The target was a lysozyme from Pseudomonadota, possibly a single domain of it: MGVGHTGSDVRKGQTITREQSQALLSADLARFEGAVNRLGGKMTQGQFDALVSFAFNLGIGALAKSTLLKKHQAGDYAGAAKEFARWNKAGGKVLAGLVKRRAAEAALYQA

The starting binder was a nanobody, numbered here sequentially rather than by an antibody scheme: QVQLVESGGGLVQPGGSLRLSCAASGFRLLYFPSTWVRQAPGKGPEWIADIGLHIVTDRDDSTKGRFTISRDNAKNTLYLQMTSLKPEDTALYYCTAKPPEGYQGGRSIEYRGPGTQVTVSS

Predicted complex (target, then binder):
Amino acid sequence: MGVGHTGSDVRKGQTITREQSQALLSADLARFEGAVNRLGGKMTQGQFDALVSFAFNLGIGALAKSTLLKKHQAGDYAGAAKEFARWNKAGGKVLAGLVKRRAAEAALYQA
Amino acid sequence: QVQLVESGGGLVQPGGSLRLSCAASGFRLLYFPSTWVRQAPGKGPEWIADIGLHIVTDRDDSTKGRFTISRDNAKNTLYLQMTSLKPEDTALYYCTAKPPEGYQGGRSIEYRGPGTQVTVSS
Repeated sequence: MGVGHTGSDVRKGQTITREQSQALLSADLARFEGAVNRLGGKMTQGQFDALVSFAFNLGIGALAKSTLLKKHQAGDYAGAAKEFARWNKAGGKVLAGLVKRRAAEAALYQA
Repeated sequence: QVQLVESGGGLVQPGGSLRLSCAASGFRLLYFPSTWVRQAPGKGPEWIADIGLHIVTDRDDSTKGRFTISRDNAKNTLYLQMTSLKPEDTALYYCTAKPPEGYQGGRSIEYRGPGTQVTVSS
């Protein structure tokens, strides 16, 4: 079982099997969920799911350094919810898909 | 093991209704953009609708307003509620899921189930 692998798992001139990809994805999800549990402390299911979705999309490092997480850790959940909207760019450009995803995450966080 | 299994298909009269289910195991559907797709004999695949976290996008004008995609996160199950069914809705219906855009693992593999047959006939 490949644990902790990233995009570098696809070696030059080689692809991974469906089973290998599923195993790596499962390991990544477990890692993200574990990290969110450690970073977020006790939280609602909605808060957990939203933070995992954020980290899965943007990386645990981005979450760990975010004002979003700092507000969450301080118990400012309304403030944390508003921080999701700030993460709507790729390559310096606001993307409609990211705007929609962040809004859905914020709604889930507050559910 | 990652798995998607559809159910709820069958024979139904025109004008009838069905609710299809797509049960997922091995991962949480909440994190994965998911889609209902249908394929009729002799035709290419037809993307009906997508669902992300809470946002639904209807993709097929012919089913818009008649078919509704939804998800029950507690049951880890995707649904397609179909109403006002027509003979042209006869097809194999299946669900797909793939990691969201920007997934840090760099892997973009679509997972799909075997499908459930819907037949609309008098």

The site was mostly helical, mixing hydrophobic target residues such as Leu25, Leu29 and Phe56 with charged ones such as Asp28, Glu33 and Arg101. All structures and outcomes here came from a model's predictions, and none from experiment. The starting nanobody could not be placed reliably on the target.

## Trial 1: Positions 31 and 103

Mutating Tyr31 to Val in CDR1 and Tyr103 to Val in CDR3 was predicted to be harmful. Two aromatic rings gave way to small branched side chains, but neither design had a dependable pose to explain the result.

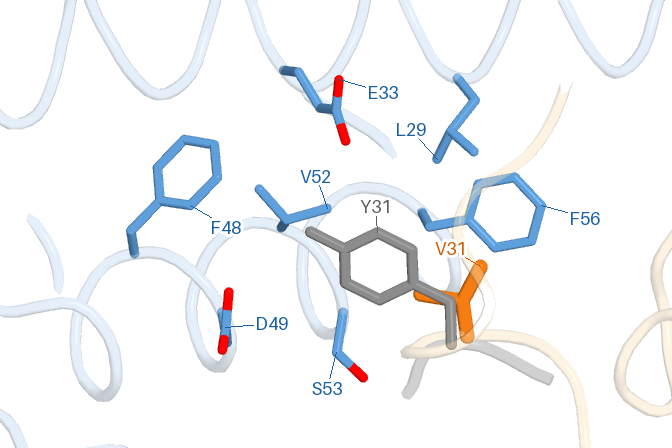
Tyr31 to Val, old side chain gray and new orange, with target residues including Leu29, Glu33 and Val52 in blue. Dashes in these pictures mark polar contacts in a single prediction; the discussion ignores those that don't recur across predictions.

## Trial 2: Positions 31 and 55

Tyr31 to Arg, with Ile55 to Asp in CDR2, was inferior to the start by the score. Both mutations introduced charge, but placement remained too uncertain to interpret.

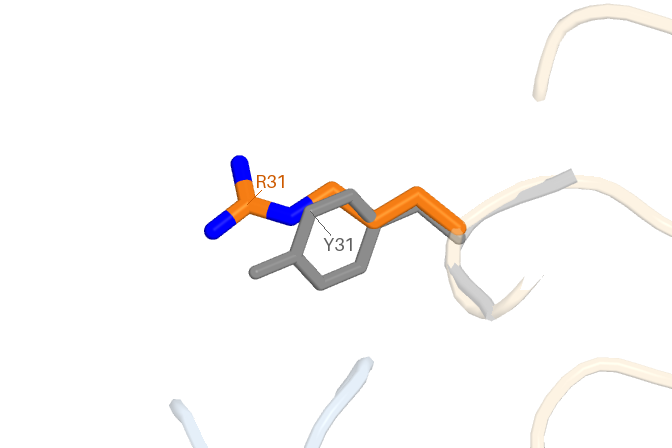
Tyr31 to Arg, with the old binder laid onto the new pose and no target residue within drawing range.

## Trial 3: Positions 32 and 109

Phe32 to Leu in CDR1 and Ile109 to Phe in CDR3 were together predicted to stabilize the complex. A defined pose emerged, with Leu32 against target Phe56 and Phe109 against target Leu25. Either hydrophobic pairing could have been responsible, and both mutations were carried forward.

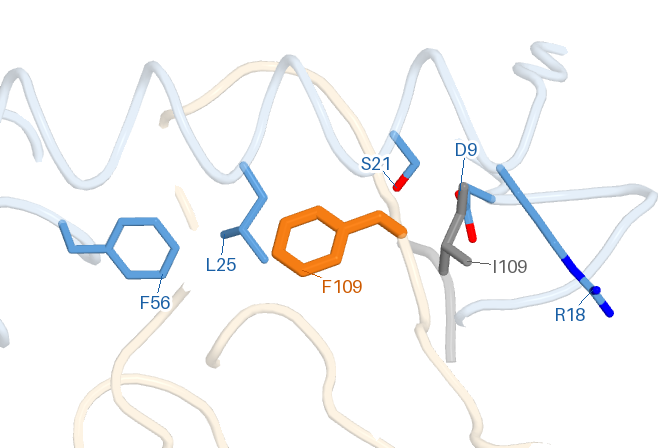
Ile109 to Phe, with target Ser21, Leu25 and Phe56.

## Trial 4: Position 107

Arg107 to Tyr in CDR3 was expected to enhance affinity greatly. Arginine had formed a salt bridge with target Asp28. Tyrosine hydrogen-bonded to that aspartate and to the target backbone at Leu24 and Leu25, while resting against target Arg11 and Leu24. This blend of packing and polar bonding apparently outweighed losing the salt bridge and binder Phe27's packing against target Leu29. The mutation was kept.

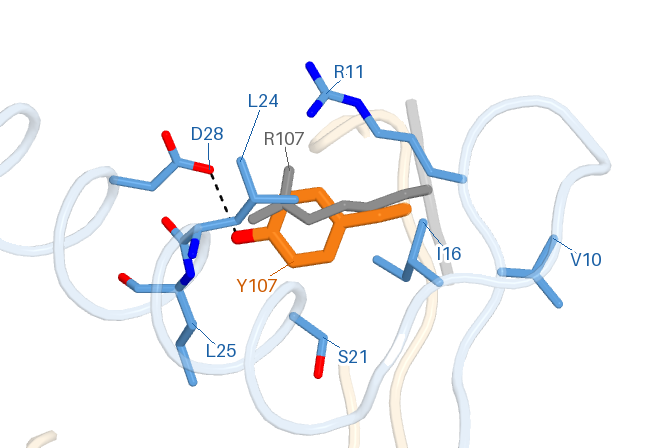
Arg107 to Tyr, with target Arg11, Leu24, Leu25 and Asp28.

## Trial 5: Positions 102 and 108

Gly102 to Tyr and Ser108 to Ile, both in CDR3, were predicted to destabilize the complex severely. Where glycine had only grazed the surface, tyrosine lay against target Ala90, Leu95 and Leu98. However, position 108 lost its backbone hydrogen bond with target Val10, and binder Tyr31, Pro100 and Glu101 also lost contacts. New hydrogen bonds elsewhere evidently did not compensate.

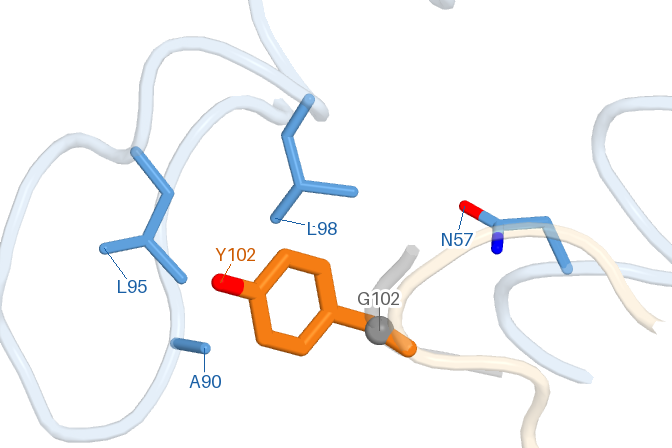
Gly102 to Tyr, with target Asn57, Ala90, Leu95 and Leu98.

## Trial 6: Position 108

Ser108 to Gln was expected to reduce affinity. Glutamine leaned on target Asp9, but the backbone bond to target Val10 disappeared, suggesting that the smaller serine let the two main chains pair more easily.

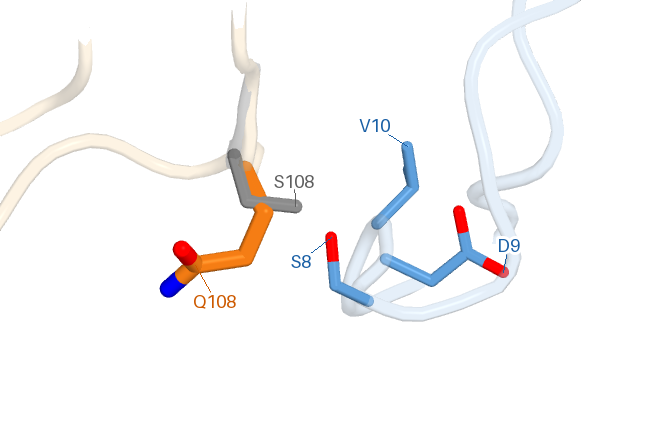
Ser108 to Gln, with target Ser8, Asp9 and Val10.

## Trial 7: Position 107

By the score, Tyr107 to Phe was inferior to the best design so far. The ring still found packing, against target Ile16, Ser21, Leu24 and Leu25, but the hydrogen bonds were gone. Since only a hydroxyl had been removed, its bonds probably supplied part of tyrosine's advantage.

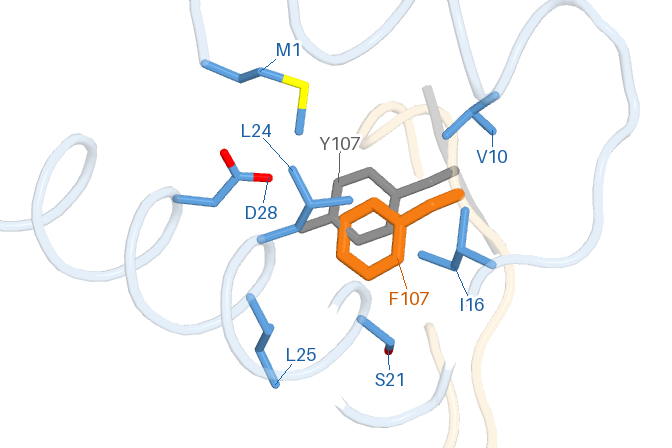
Tyr107 to Phe, with target Ile16, Leu24, Leu25 and Asp28.

## Trial 8: Position 32

Leu32 to Tyr was predicted to be very harmful. Leucine had sat against target Phe56, whereas the variant could no longer be placed with confidence. A larger, more polar ring may have fitted poorly there.

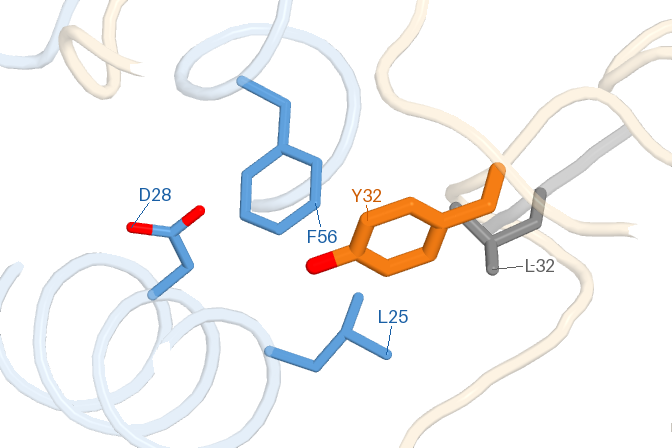
Leu32 to Tyr, with target Leu25, Asp28 and Phe56.

## Trial 9: Position 102

On its own, Gly102 to Tyr was expected to reduce affinity sharply. Glycine had brushed target Asn57, Leu58, Ala90 and Leu95; with tyrosine, no reliable pose remained. Together with trial 5, this suggested that the loop needed glycine's small size or backbone flexibility.

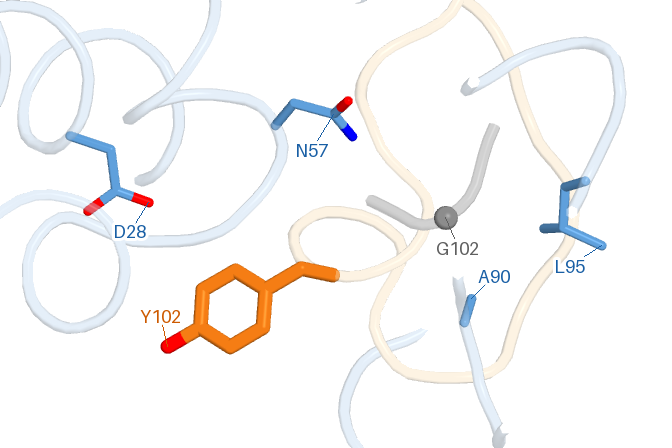
Gly102 to Tyr, laid onto the earlier design's pose, with target Asn57, Ala90 and Leu95.

## Trial 10: Positions 103 and 107

The combination of Tyr103 to Thr and Tyr107 to Asn was far inferior by the score. Position 103 traded packing against target Phe56 for a hydrogen bond to target Asn57, while Asn107 merely skimmed target Arg11. The pose shifted, and binder Phe109 came off target Leu25. Losing aromatic surface was a likely cause, though neither mutation was isolated.

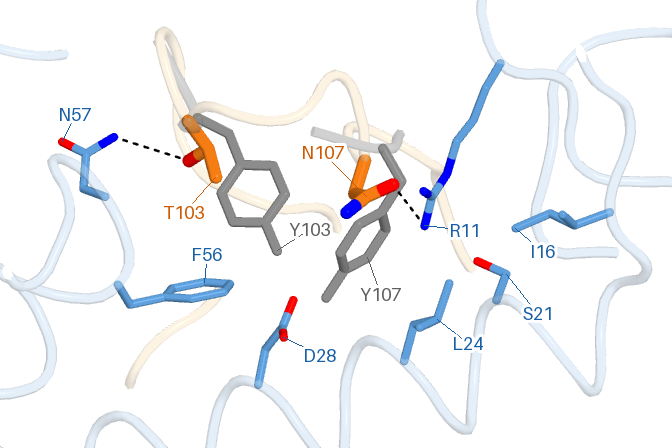
Tyr107 to Asn and Tyr103 to Thr, with target Arg11, Asp28, Phe56 and Asn57.

## Trial 11: Position 27

Phe27 to Met in CDR1 was predicted to destabilize the complex. Phenylalanine had only lightly touched target Leu25 and Leu29, and methionine settled more closely against that Leu25, so the contacts did not explain the decline.

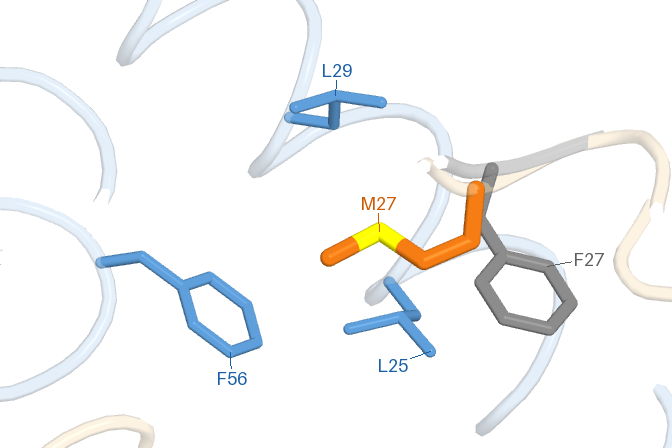
Phe27 to Met, with target Leu25, Leu29 and Phe56.

## Trial 12: Position 52

In CDR2, Gly52 to Glu was predicted to be helpful. Glycine had made no lasting contact, whereas glutamate lay along target Arg101 and formed a salt bridge with it. Its reach and negative charge plausibly accounted for the gain, and it joined the best design so far.

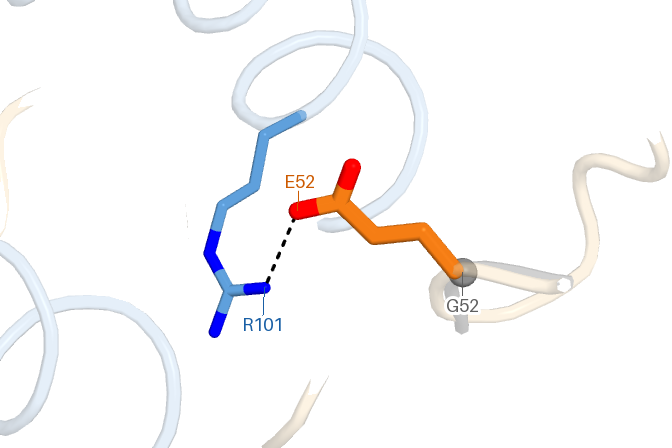
Gly52 to Glu, with target Arg101.

## Trial 13: Position 52

Glu52 to Arg was expected to reduce affinity. The salt bridge and packing with target Arg101 vanished, and the new arginine found no steady partner. This supported the inference that the position favored a charge opposite to the target's.

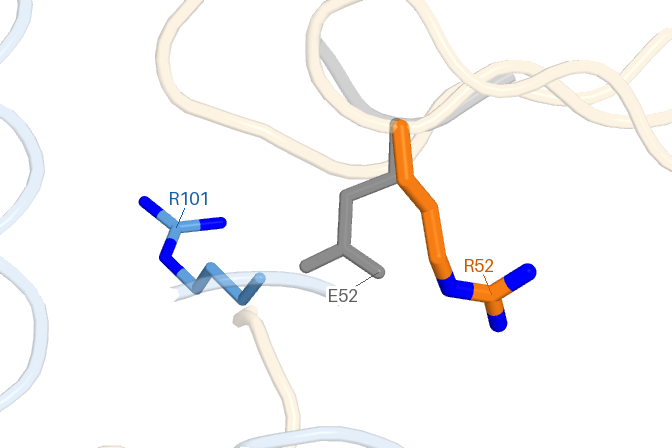
Glu52 to Arg, with target Arg101.

## Trial 14: Position 31

Tyr31 to Asn was predicted to destabilize the complex greatly. Tyrosine had nestled against target Leu29, Val52 and Ser53, hydrogen-bonding to target Glu33 and, through its backbone, to target Arg101. Asparagine kept only the Leu29 contact, probably being too short to fill the space and reach the glutamate.

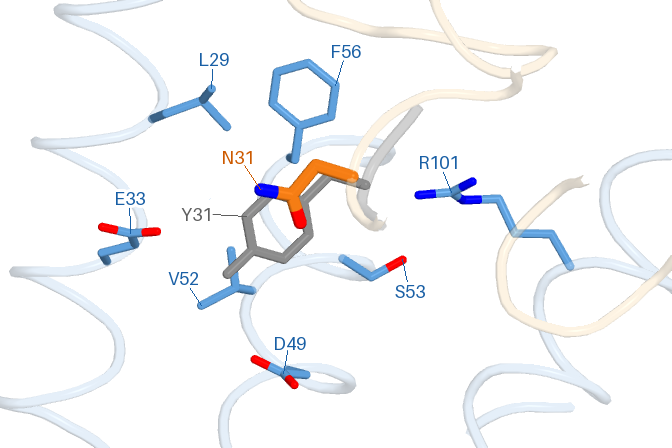
Tyr31 to Asn, with target Leu29, Glu33, Val52, Ser53 and Arg101.

## Trial 15: Position 100

Mutating Pro100 to Thr in CDR3 was predicted to be highly harmful. Proline had fitted against target Phe56, Asn57 and Arg101. Threonine held only the arginine, albeit with a new hydrogen bond, and binder Glu101 lost its backbone bond to target Asn57. Proline's rigid ring may have both supplied packing and shaped the loop.

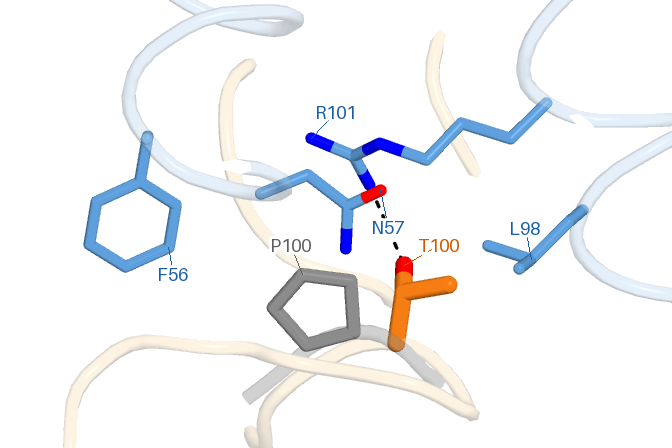
Pro100 to Thr, with target Phe56, Asn57, Leu98 and Arg101.

## Trial 16: Position 107

Tyr107 to Gly came out inferior by the score. Removing the side chain erased its packing and hydrogen bonds with target Leu24, Leu25 and Asp28, the likely source of the decline. The pose also moved: binder Phe109 met target His5, while binder Tyr111 lost its bond to the backbone of target Gln22.

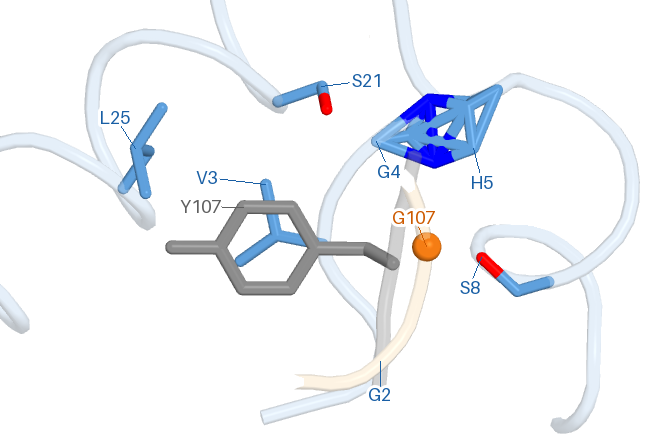
Tyr107 to Gly, with target His5, Ser8, Ser21 and Leu25.

## Trial 17: Positions 104 and 110

Gln104 to Asn and Glu110 to Tyr, both in CDR3, were predicted to be harmless but of no clear benefit. Position 104 stopped packing against target Leu58 yet retained its backbone bond with target Asn57, and position 110 still rested on target Thr6. Binder Phe109 gained contact with target Phe56. These modest changes seemed to balance, and neither mutation was kept.

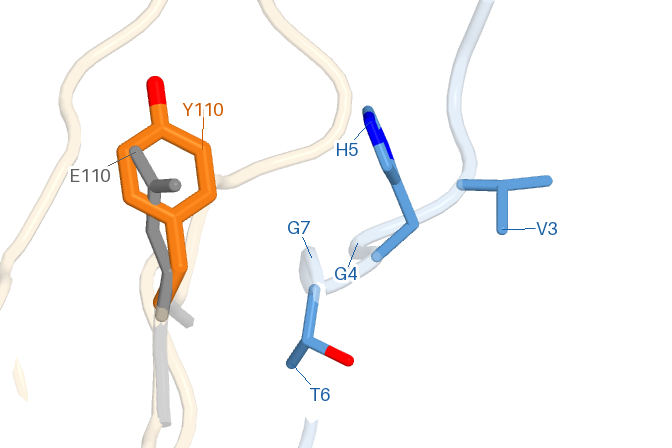
Glu110 to Tyr, with target Val3 through Gly7.

## What the predictions favored

The overall best design, far superior to the start by the score and with a confidently predicted interface, carried Phe32 to Leu, Gly52 to Glu, Arg107 to Tyr and Ile109 to Phe: QVQLVESGGGLVQPGGSLRLSCAASGFRLLYLPSTWVRQAPGKGPEWIADIELHIVTDRDDSTKGRFTISRDNAKNTLYLQMTSLKPEDTALYYCTAKPPEGYQGGYSFEYRGPGTQVTVSS

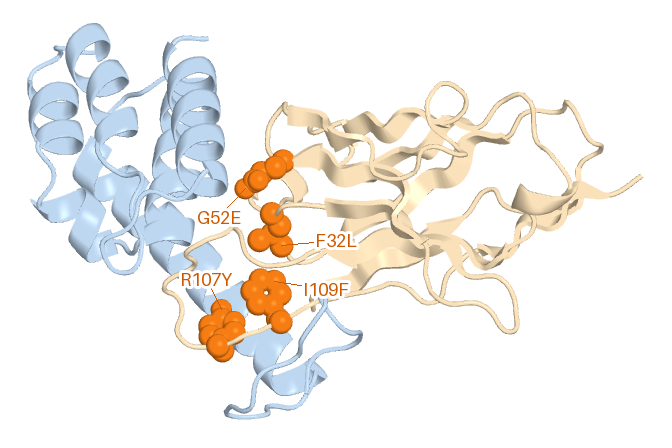
The final complex, target pale blue and binder pale orange, with side chains that differ from the start as orange spheres.

The predictions favored tyrosines that could both pack and hydrogen-bond: binder Tyr107 at target Leu24, Leu25 and Asp28, and binder Tyr31 at target Leu29, Glu33 and Val52. They preferred an acidic side chain at binder position 52, facing target Arg101. Hydrophobic binder residues Leu32 and Phe109, favored as a pair, covered target Phe56 and Leu25. In CDR3, rigid Pro100 and small Gly102 and Ser108 were best left alone.

The changes to avoid, by these predictions, were shrinking either tyrosine, removing the hydroxyl at binder position 107, placing tyrosine at 32 or 102, and reversing the charge at 52. Extra side-chain contact was a poor trade when existing backbone hydrogen bonds were lost with it.